# A nanobody against a response regulator of citrate/malate metabolism

The target is a response regulator of citrate/malate metabolism from Actinomycetes.

Target sequence: MQTAELVRDALHSADDDLSATECAASTGLSRVSARRYLEHFAESGTAEVRLKYGTAGRPERRYHWIGT

Starting nanobody, numbered sequentially along the chain: QVQLVESGGGLVQAGDSLRLSCAASGRTSGILDVAWFRQAPGKEREFVAAIQWSGGRTYYADSVRGRFTISKDNAKNTVNLRMNSLKSEDTAIYYCAATLPDDDDDDNDNGLELYWGQGTQVTVSS

The two are predicted to dock like this:
């Protein structure tokens, strides 16, 4: 399976979104590699960067599957 | 850099409504979200609401859901927080913050830079 397909499958299978760390854990990629593919999908419009807010502090960068 | 200026704070009574505004200027094209946070005396700052700059998706803390509405005026680069049914527990300094990507600081999932306004006081008397 191509690495891009692995990342796409992880992103598509997420309940709502996932972080680069979660993607790396799911795919076996390094966090840097996972983030690189996730950013590629975001740049192409097949994914969207979203921010996750907790009760305080800075939000977390996450990726949400959009599709074609 | 991004500059943010809050306005609209004041003293109101419980049950009243109030509208806060956050005007953004500078390099606004890279903004991901604009959010409101608040800090009551002796408490940690807490998230209130956020809106995606370009996409318009909104997020609310549970404590304000159904009472507060965040919106963006694209023509004015202004984000508004309409606060209805105010309670004494809503008393705080309200800050707006713009969140932008910071790819140079990406050793974790955050990789984000925040720009803060000076804050505007909201006081709700019983």
């Amino acid at each position: 399976m191509q690495t891009a397909e692995l990342v796409r499958d992880a992103l598509h299978s997420a309940d709502d979104d996932l972080s680069a760390t979660e993607c790396a854990a799911s795919t076996g990629l390094s966090r840097v590699s996972a983030r690189r593919y996730l950013e590629h999908f975001a740049e192409s419009g097949t994914a969207e960067v979203r921010l996750k807010y907790g009760t305080a502090g800075r939000p977390e960068r996450r990726y949400h599957w959009i599709g074609t | 850099q991004v500059q943010l200026v809050e306005s609209g704070g004041g003293l109101v009574q419980a049950g009243d409504s109030l509208r806060l505004s956050c005007a953004a200027s500078g390099r606004t094209s890279g903004i991901l979200d604009v959010a409101w946070f608040r800090q009551a005396p002796g408490k940690e700052r807490e998230f209130v609401a956020a809106i995606q700059w370009s996409g318009g998706r909104t997020y609310y803390a549970d404590s304000v859901r159904g009472r507060f509405t965040i919106s963006k005026d694209n023509a004015k680069n202004t984000v508004n927080l309409r606060m209805n049914s105010l309670k004494s527990e809503d008393t705080a300094i309200y800050y707006c913050a713009a969140t932008l990507p910071d790819d140079d600081d990406d050793d974790n999932d955050n990789g984000l830079e925040l720009y803060w306004g000076q804050g505007t006081q909201v006081t709700v008397s019983s």

All structures and effects here are computed, not measured, and each effect comes from comparing predicted interfaces.

## CDR3 and CDR2 at the target's strands and intervening loop

The first trial, Leu112Trp in CDR3, is predicted to be strongly deleterious. Leu112 lies against the target's Leu51 and Pro59 while its backbone hydrogen-bonds to Arg58. The variant has no reliable placement, perhaps because the indole is too large for this site. The starting design remains the template.

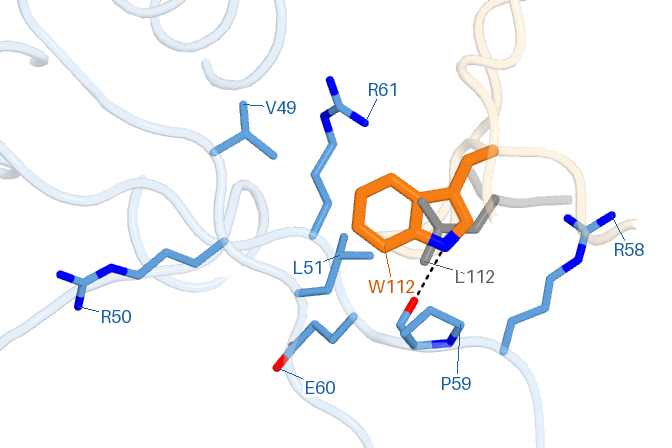
Leu112Trp near the target's Leu51, Arg58 and Pro59, with the old side chain gray, the new one orange and target residues blue. Dashes in these pictures mark polar contacts in a single prediction; only those that persist from model to model count as bonds in the text.

With Arg57Lys in CDR2, predicted affinity decreases. The binder's Arg57 rests against the target's Arg50 despite their like charges, and with lysine the binding geometry becomes uncertain. Flat guanidinium groups can stack, which lysine's amine may be unable to imitate. Arginine stays.

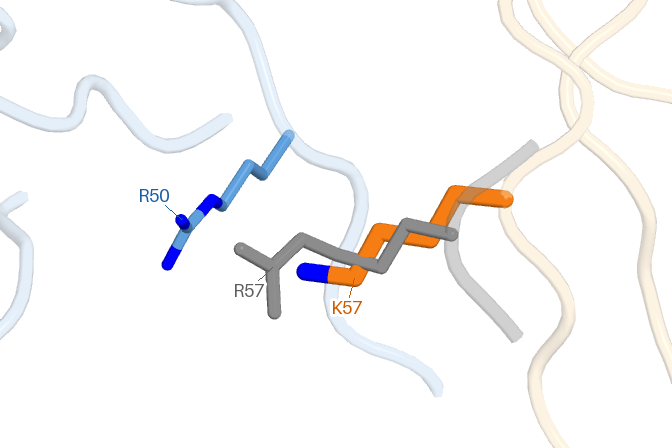
Arg57Lys beside the target's Arg50.

Ala50Tyr, also in CDR2, is disfavored by the calculation and dropped. The alanine methyl touches the target's Tyr53. No dependable complex emerges with tyrosine, suggesting that there is little room for another ring.

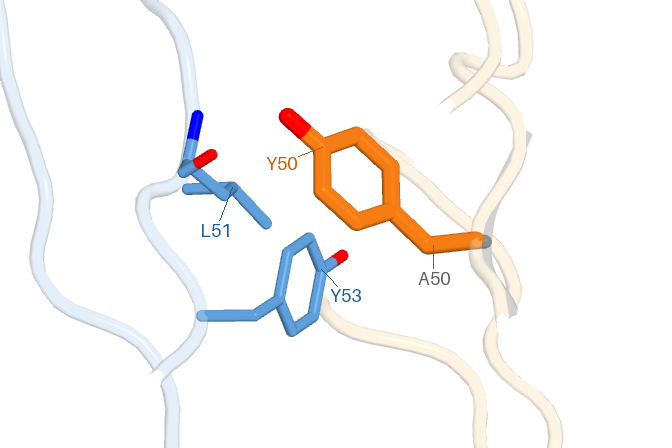
Ala50Tyr, laid onto the earlier design's pose, with the target's Leu51 and Tyr53.

Ala50Gly + Asp109Tyr is expected to reduce affinity and is not kept. Glycine removes the methyl beside the target's Tyr53, while tyrosine replaces a CDR3 aspartate that hydrogen-bonds to the target's Ser19 and Thr21. The pose is again unresolved, and either swap could be responsible.

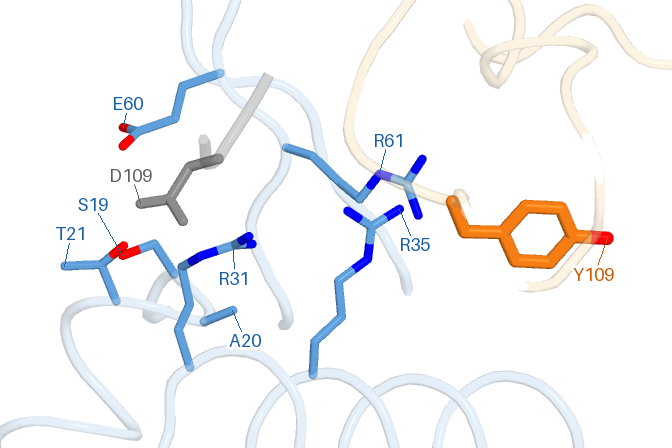
Asp109Tyr, laid onto the earlier design's pose, near the target's Ser19, Thr21, Glu60 and Arg61.

## CDR3 and the target's arginines

Asp102Gln is predicted to be neutral. Asp102 only grazes the target's Arg61, and Gln102 reaches it through a backbone hydrogen bond. This side chain appears to matter little, and the template is unchanged.

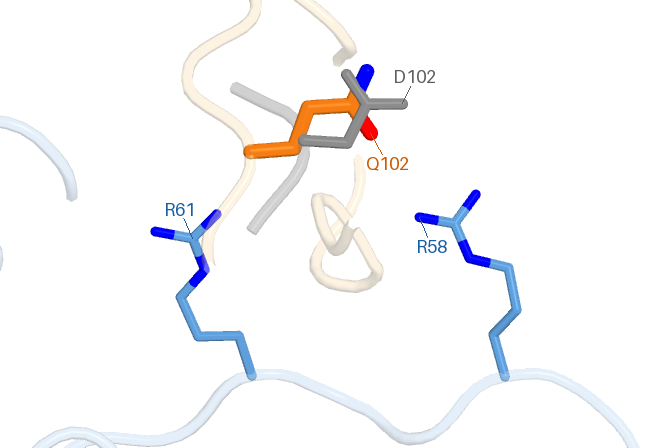
Asp102Gln with the target's Arg58 and Arg61.

Predicted affinity increases with Asp109Ser + Gly111Asp, which becomes the template. Asp111 keeps glycine's backbone hydrogen bond to the target's Arg61 and adds salt bridges to the helical Arg31 and Arg35. Ser109 gives up aspartate's bonds to the target's Ser19, Thr21 and Arg61, escapes the like charge of Glu60, and bonds to Arg58 through its backbone. Moving a carboxylate toward the arginines plausibly helps, although the trial cannot separate the swaps.

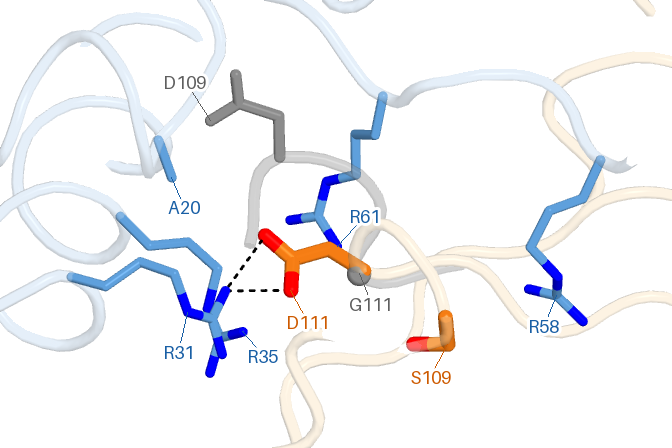
Asp109Ser + Gly111Asp, with the old binder laid onto the new pose, near the target's Arg31, Arg35, Arg58 and Arg61.

Ser109Tyr is strongly disfavored by the calculation, so serine stays. Its backbone bond to the target's Arg58 gives way to a complex with no trustworthy arrangement. Both variants carrying Tyr109 behave this way, hinting that a bulky ring disturbs this stretch of CDR3.

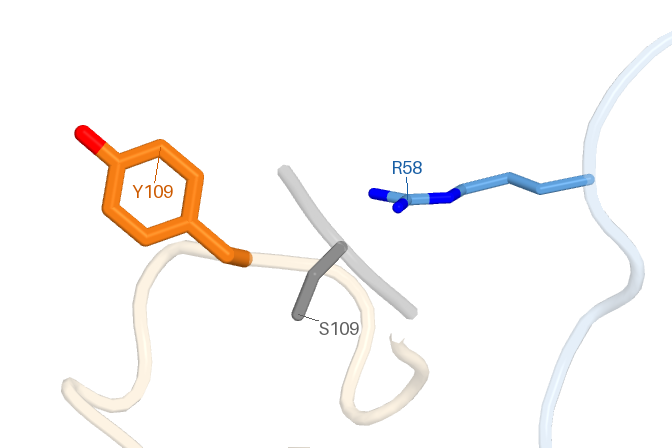
Ser109Tyr beside the target's Arg58.

For Asp103Tyr, predicted affinity is lower, and the swap is discarded. Asp103 forms salt bridges with the target's Arg35 and Arg61. Tyrosine retains a backbone bond to Arg35 and hydrogen-bonds to the target's Glu39 and Arg61, but these neutral contacts seem a poor exchange for ion pairs.

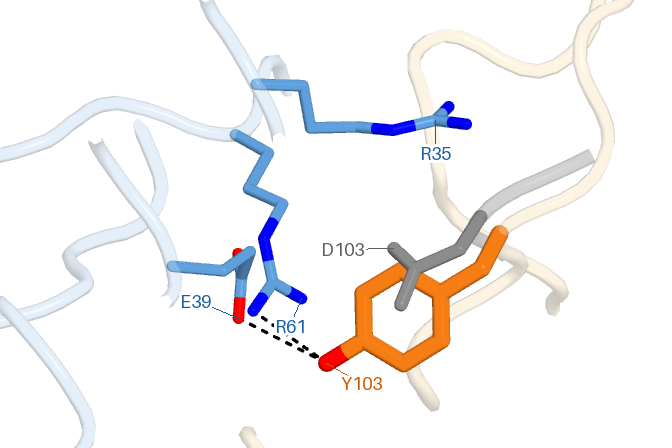
Asp103Tyr among the target's Arg35, Glu39 and Arg61.

## CDR3 around the target's Pro59

Leu112Ile is predicted to be beneficial and joins the template. Isoleucine preserves the contacts with the target's Leu51, Pro59 and Arg61 and the backbone bond to Arg58, and now leans on Arg58 in place of Glu60. Nearby hydrogen bonds rearrange, and the binder's Asp105 gains a salt bridge to the target's Arg31. Given the tryptophan result, the site seems to suit a compact aliphatic group, with branching that tunes the loop's fit.

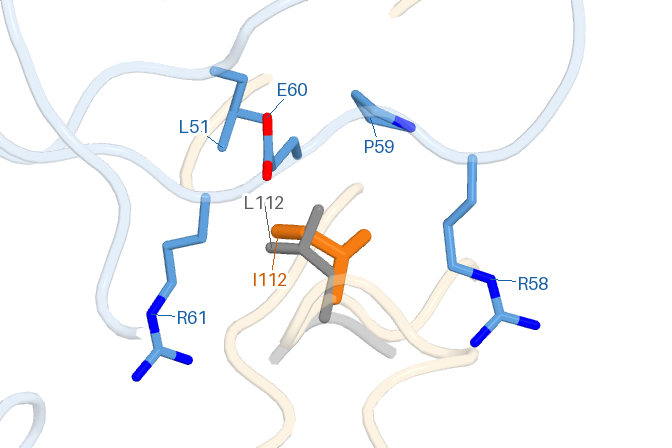
Leu112Ile with the target's Leu51, Arg58, Pro59, Glu60 and Arg61.

Thr99Ile + Asn108Asp + Asn110Arg is expected to enhance affinity, and all three swaps enter the template. Thr99 meets only the target's Leu51, whereas the more hydrophobic Ile99 also reaches Tyr53 and Pro59. Asp108 forms a salt bridge with the target's Arg58, where asparagine had no lasting contact. Arg110 keeps asparagine's hydrogen bonds and additionally lies along Arg58. The binder's Asp105 also switches from the target's Arg31 to Arg58. The gain cannot be assigned to any single swap.

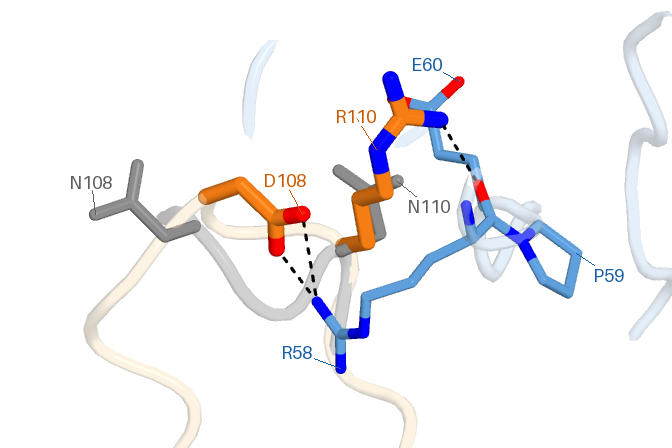
Asn110Arg and Asn108Asp near the target's Arg58, Pro59 and Glu60.

## CDR1 and the target's Tyr53

Predicted affinity decreases sharply with Ala35Leu, which is set aside. The binder's Ala35 just brushes the target's Tyr53, yet leucine makes no stable target contact and the pose shifts. The binder's Leu32 leaves the target's Val49 and Leu51, and its Asp33 loses a hydrogen bond to Tyr53, both turning to Arg61. The added bulk probably disrupts the surface that receives Tyr53.

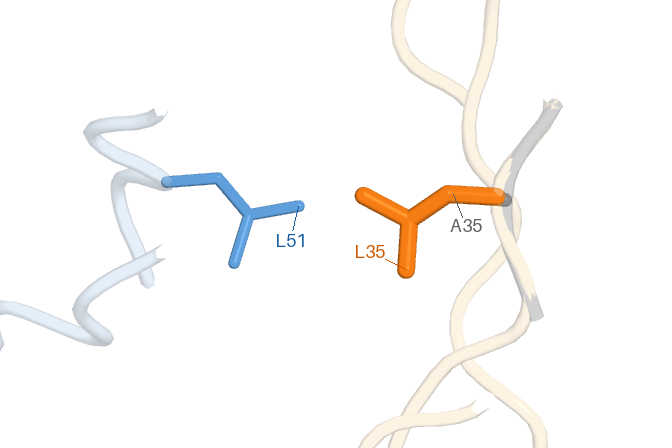
Ala35Leu, with the old binder laid onto the new pose, near the target's Leu51.

## CDR3 against the target's helices

Ser109Glu leaves predicted affinity essentially unchanged, and the template keeps serine. Ser109 now only skims the target's Thr21 and Arg31, while glutamate hydrogen-bonds to the former and forms a salt bridge with the latter. These added contacts do not explain the neutral result.

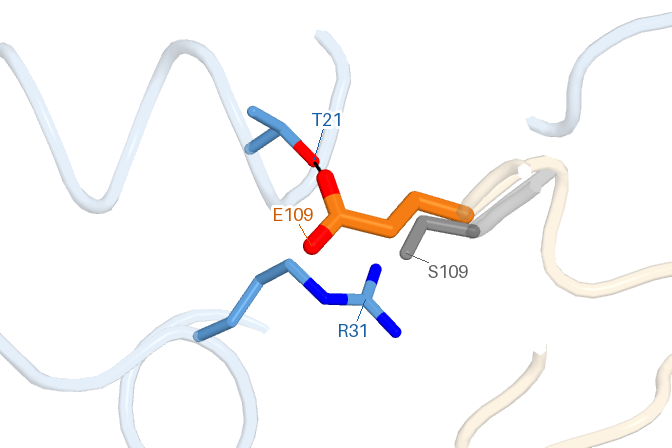
Ser109Glu with the target's Thr21 and Arg31.

Asp103Trp is expected to reduce affinity greatly and is not adopted. The indole touches the target's Arg35, Glu39 and Arg61, but the salt bridges to the arginines vanish, as does the backbone bond from the binder's Asp111 to Arg61. Together with the tyrosine trial, this suggests that a small anion suits the site better than an aromatic ring.

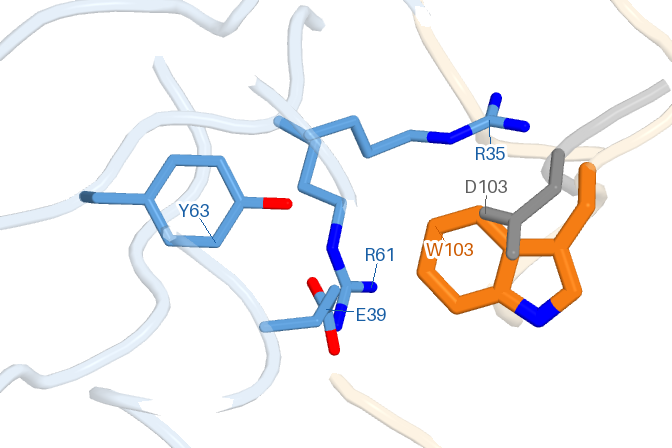
Asp103Trp among the target's Arg35, Glu39, Arg61 and Tyr63.

## CDR2 and CDR3 along the target's Glu48 to Glu60

Gln52Met + Ile99Val is predicted to be highly deleterious, so the template stands. In CDR2, methionine cannot reproduce glutamine's hydrogen bond to the target's Glu48. The shorter Val99 still meets the target's Leu51 and Pro59 but no longer reaches Tyr53. Either loss, or both, could account for the drop.

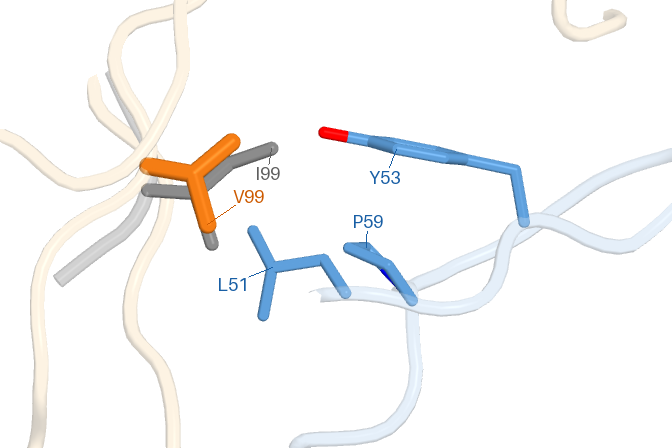
Ile99Val with the target's Leu51, Tyr53 and Pro59.

Predicted affinity is much lower for Arg57Phe + Leu114Gly, and neither swap is retained. Phenylalanine replaces the guanidinium beside the target's Arg50, and glycine removes the CDR3 side chain resting on the target's Arg58. No credible pose results, so the separate effects are unknown.

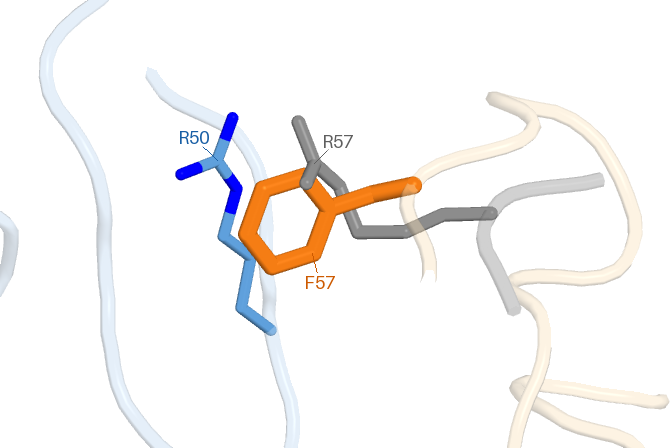
Arg57Phe beside the target's Arg50.

Arg110Trp is heavily disfavored by the calculation and left out. Tryptophan still covers the target's Arg58, Pro59 and Glu60 and keeps the main-chain bond with Arg61. However, the hydrogen bond to the Arg58 backbone, which both asparagine and arginine supply, disappears, along with the salt bridge from the binder's Asp105 to Arg58. A well-placed polar donor appears to matter more here than a broad surface.

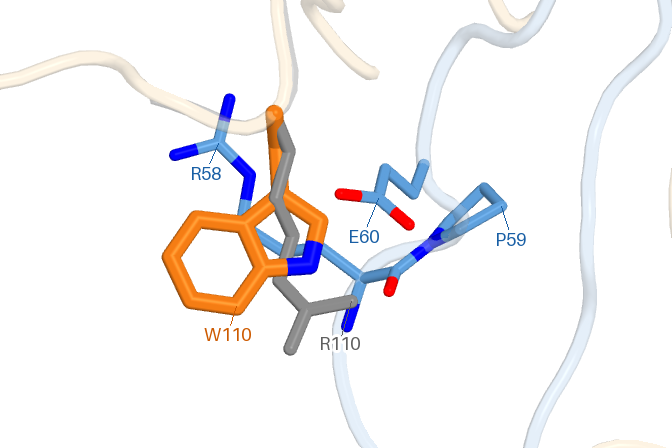
Arg110Trp with the target's Arg58, Pro59 and Glu60.

## What the target asks of a binder

The best design overall carries Thr99Ile + Asn108Asp + Asp109Ser + Asn110Arg + Gly111Asp + Leu112Ile. Its interface is confidently modelled, and its predicted affinity is far higher than that of the starting nanobody.

Final sequence: QVQLVESGGGLVQAGDSLRLSCAASGRTSGILDVAWFRQAPGKEREFVAAIQWSGGRTYYADSVRGRFTISKDNAKNTVNLRMNSLKSEDTAIYYCAAILPDDDDDDDSRDIELYWGQGTQVTVSS

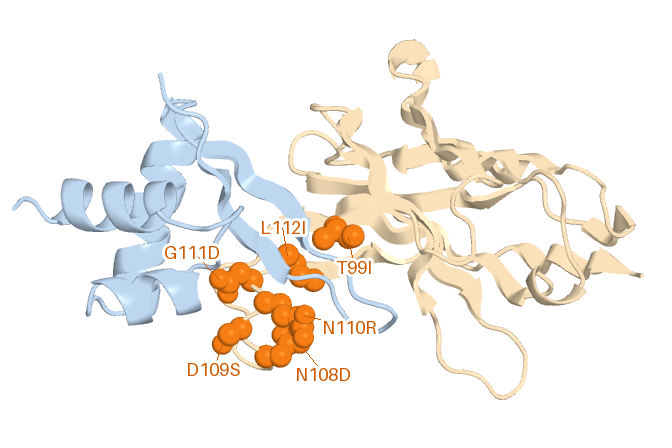
The final complex, with the target pale blue, the binder pale orange and side chains that differ from the start as orange spheres.

The predictions favor a binder that meets the target's Arg31, Arg35, Arg58 and Arg61 with carboxylates, here Asp103, Asp105, Asp108 and Asp111, with the most direct evidence for Asp103. They also favor aliphatic side chains over the target's Leu51, Tyr53 and Pro59, supplied by Leu32, Ile99 and Ile112. Binder positions 35 and 50 do best staying small, leaving room for Tyr53 to sit against the binder's Asp33, Phe47 and Tyr59.

Around this core, the calculation prefers arginine at binder position 57 and a hydrogen-bond donor at 110, and the Gln52 bond to the target's Glu48 may be worth preserving. Binder position 102 accepts aspartate or glutamine, and 109 accepts serine or glutamate. The swaps to avoid, by these predictions, are large aromatics at binder positions 50, 103, 109, 110 and 112, especially where they displace a salt bridge or hydrogen bond.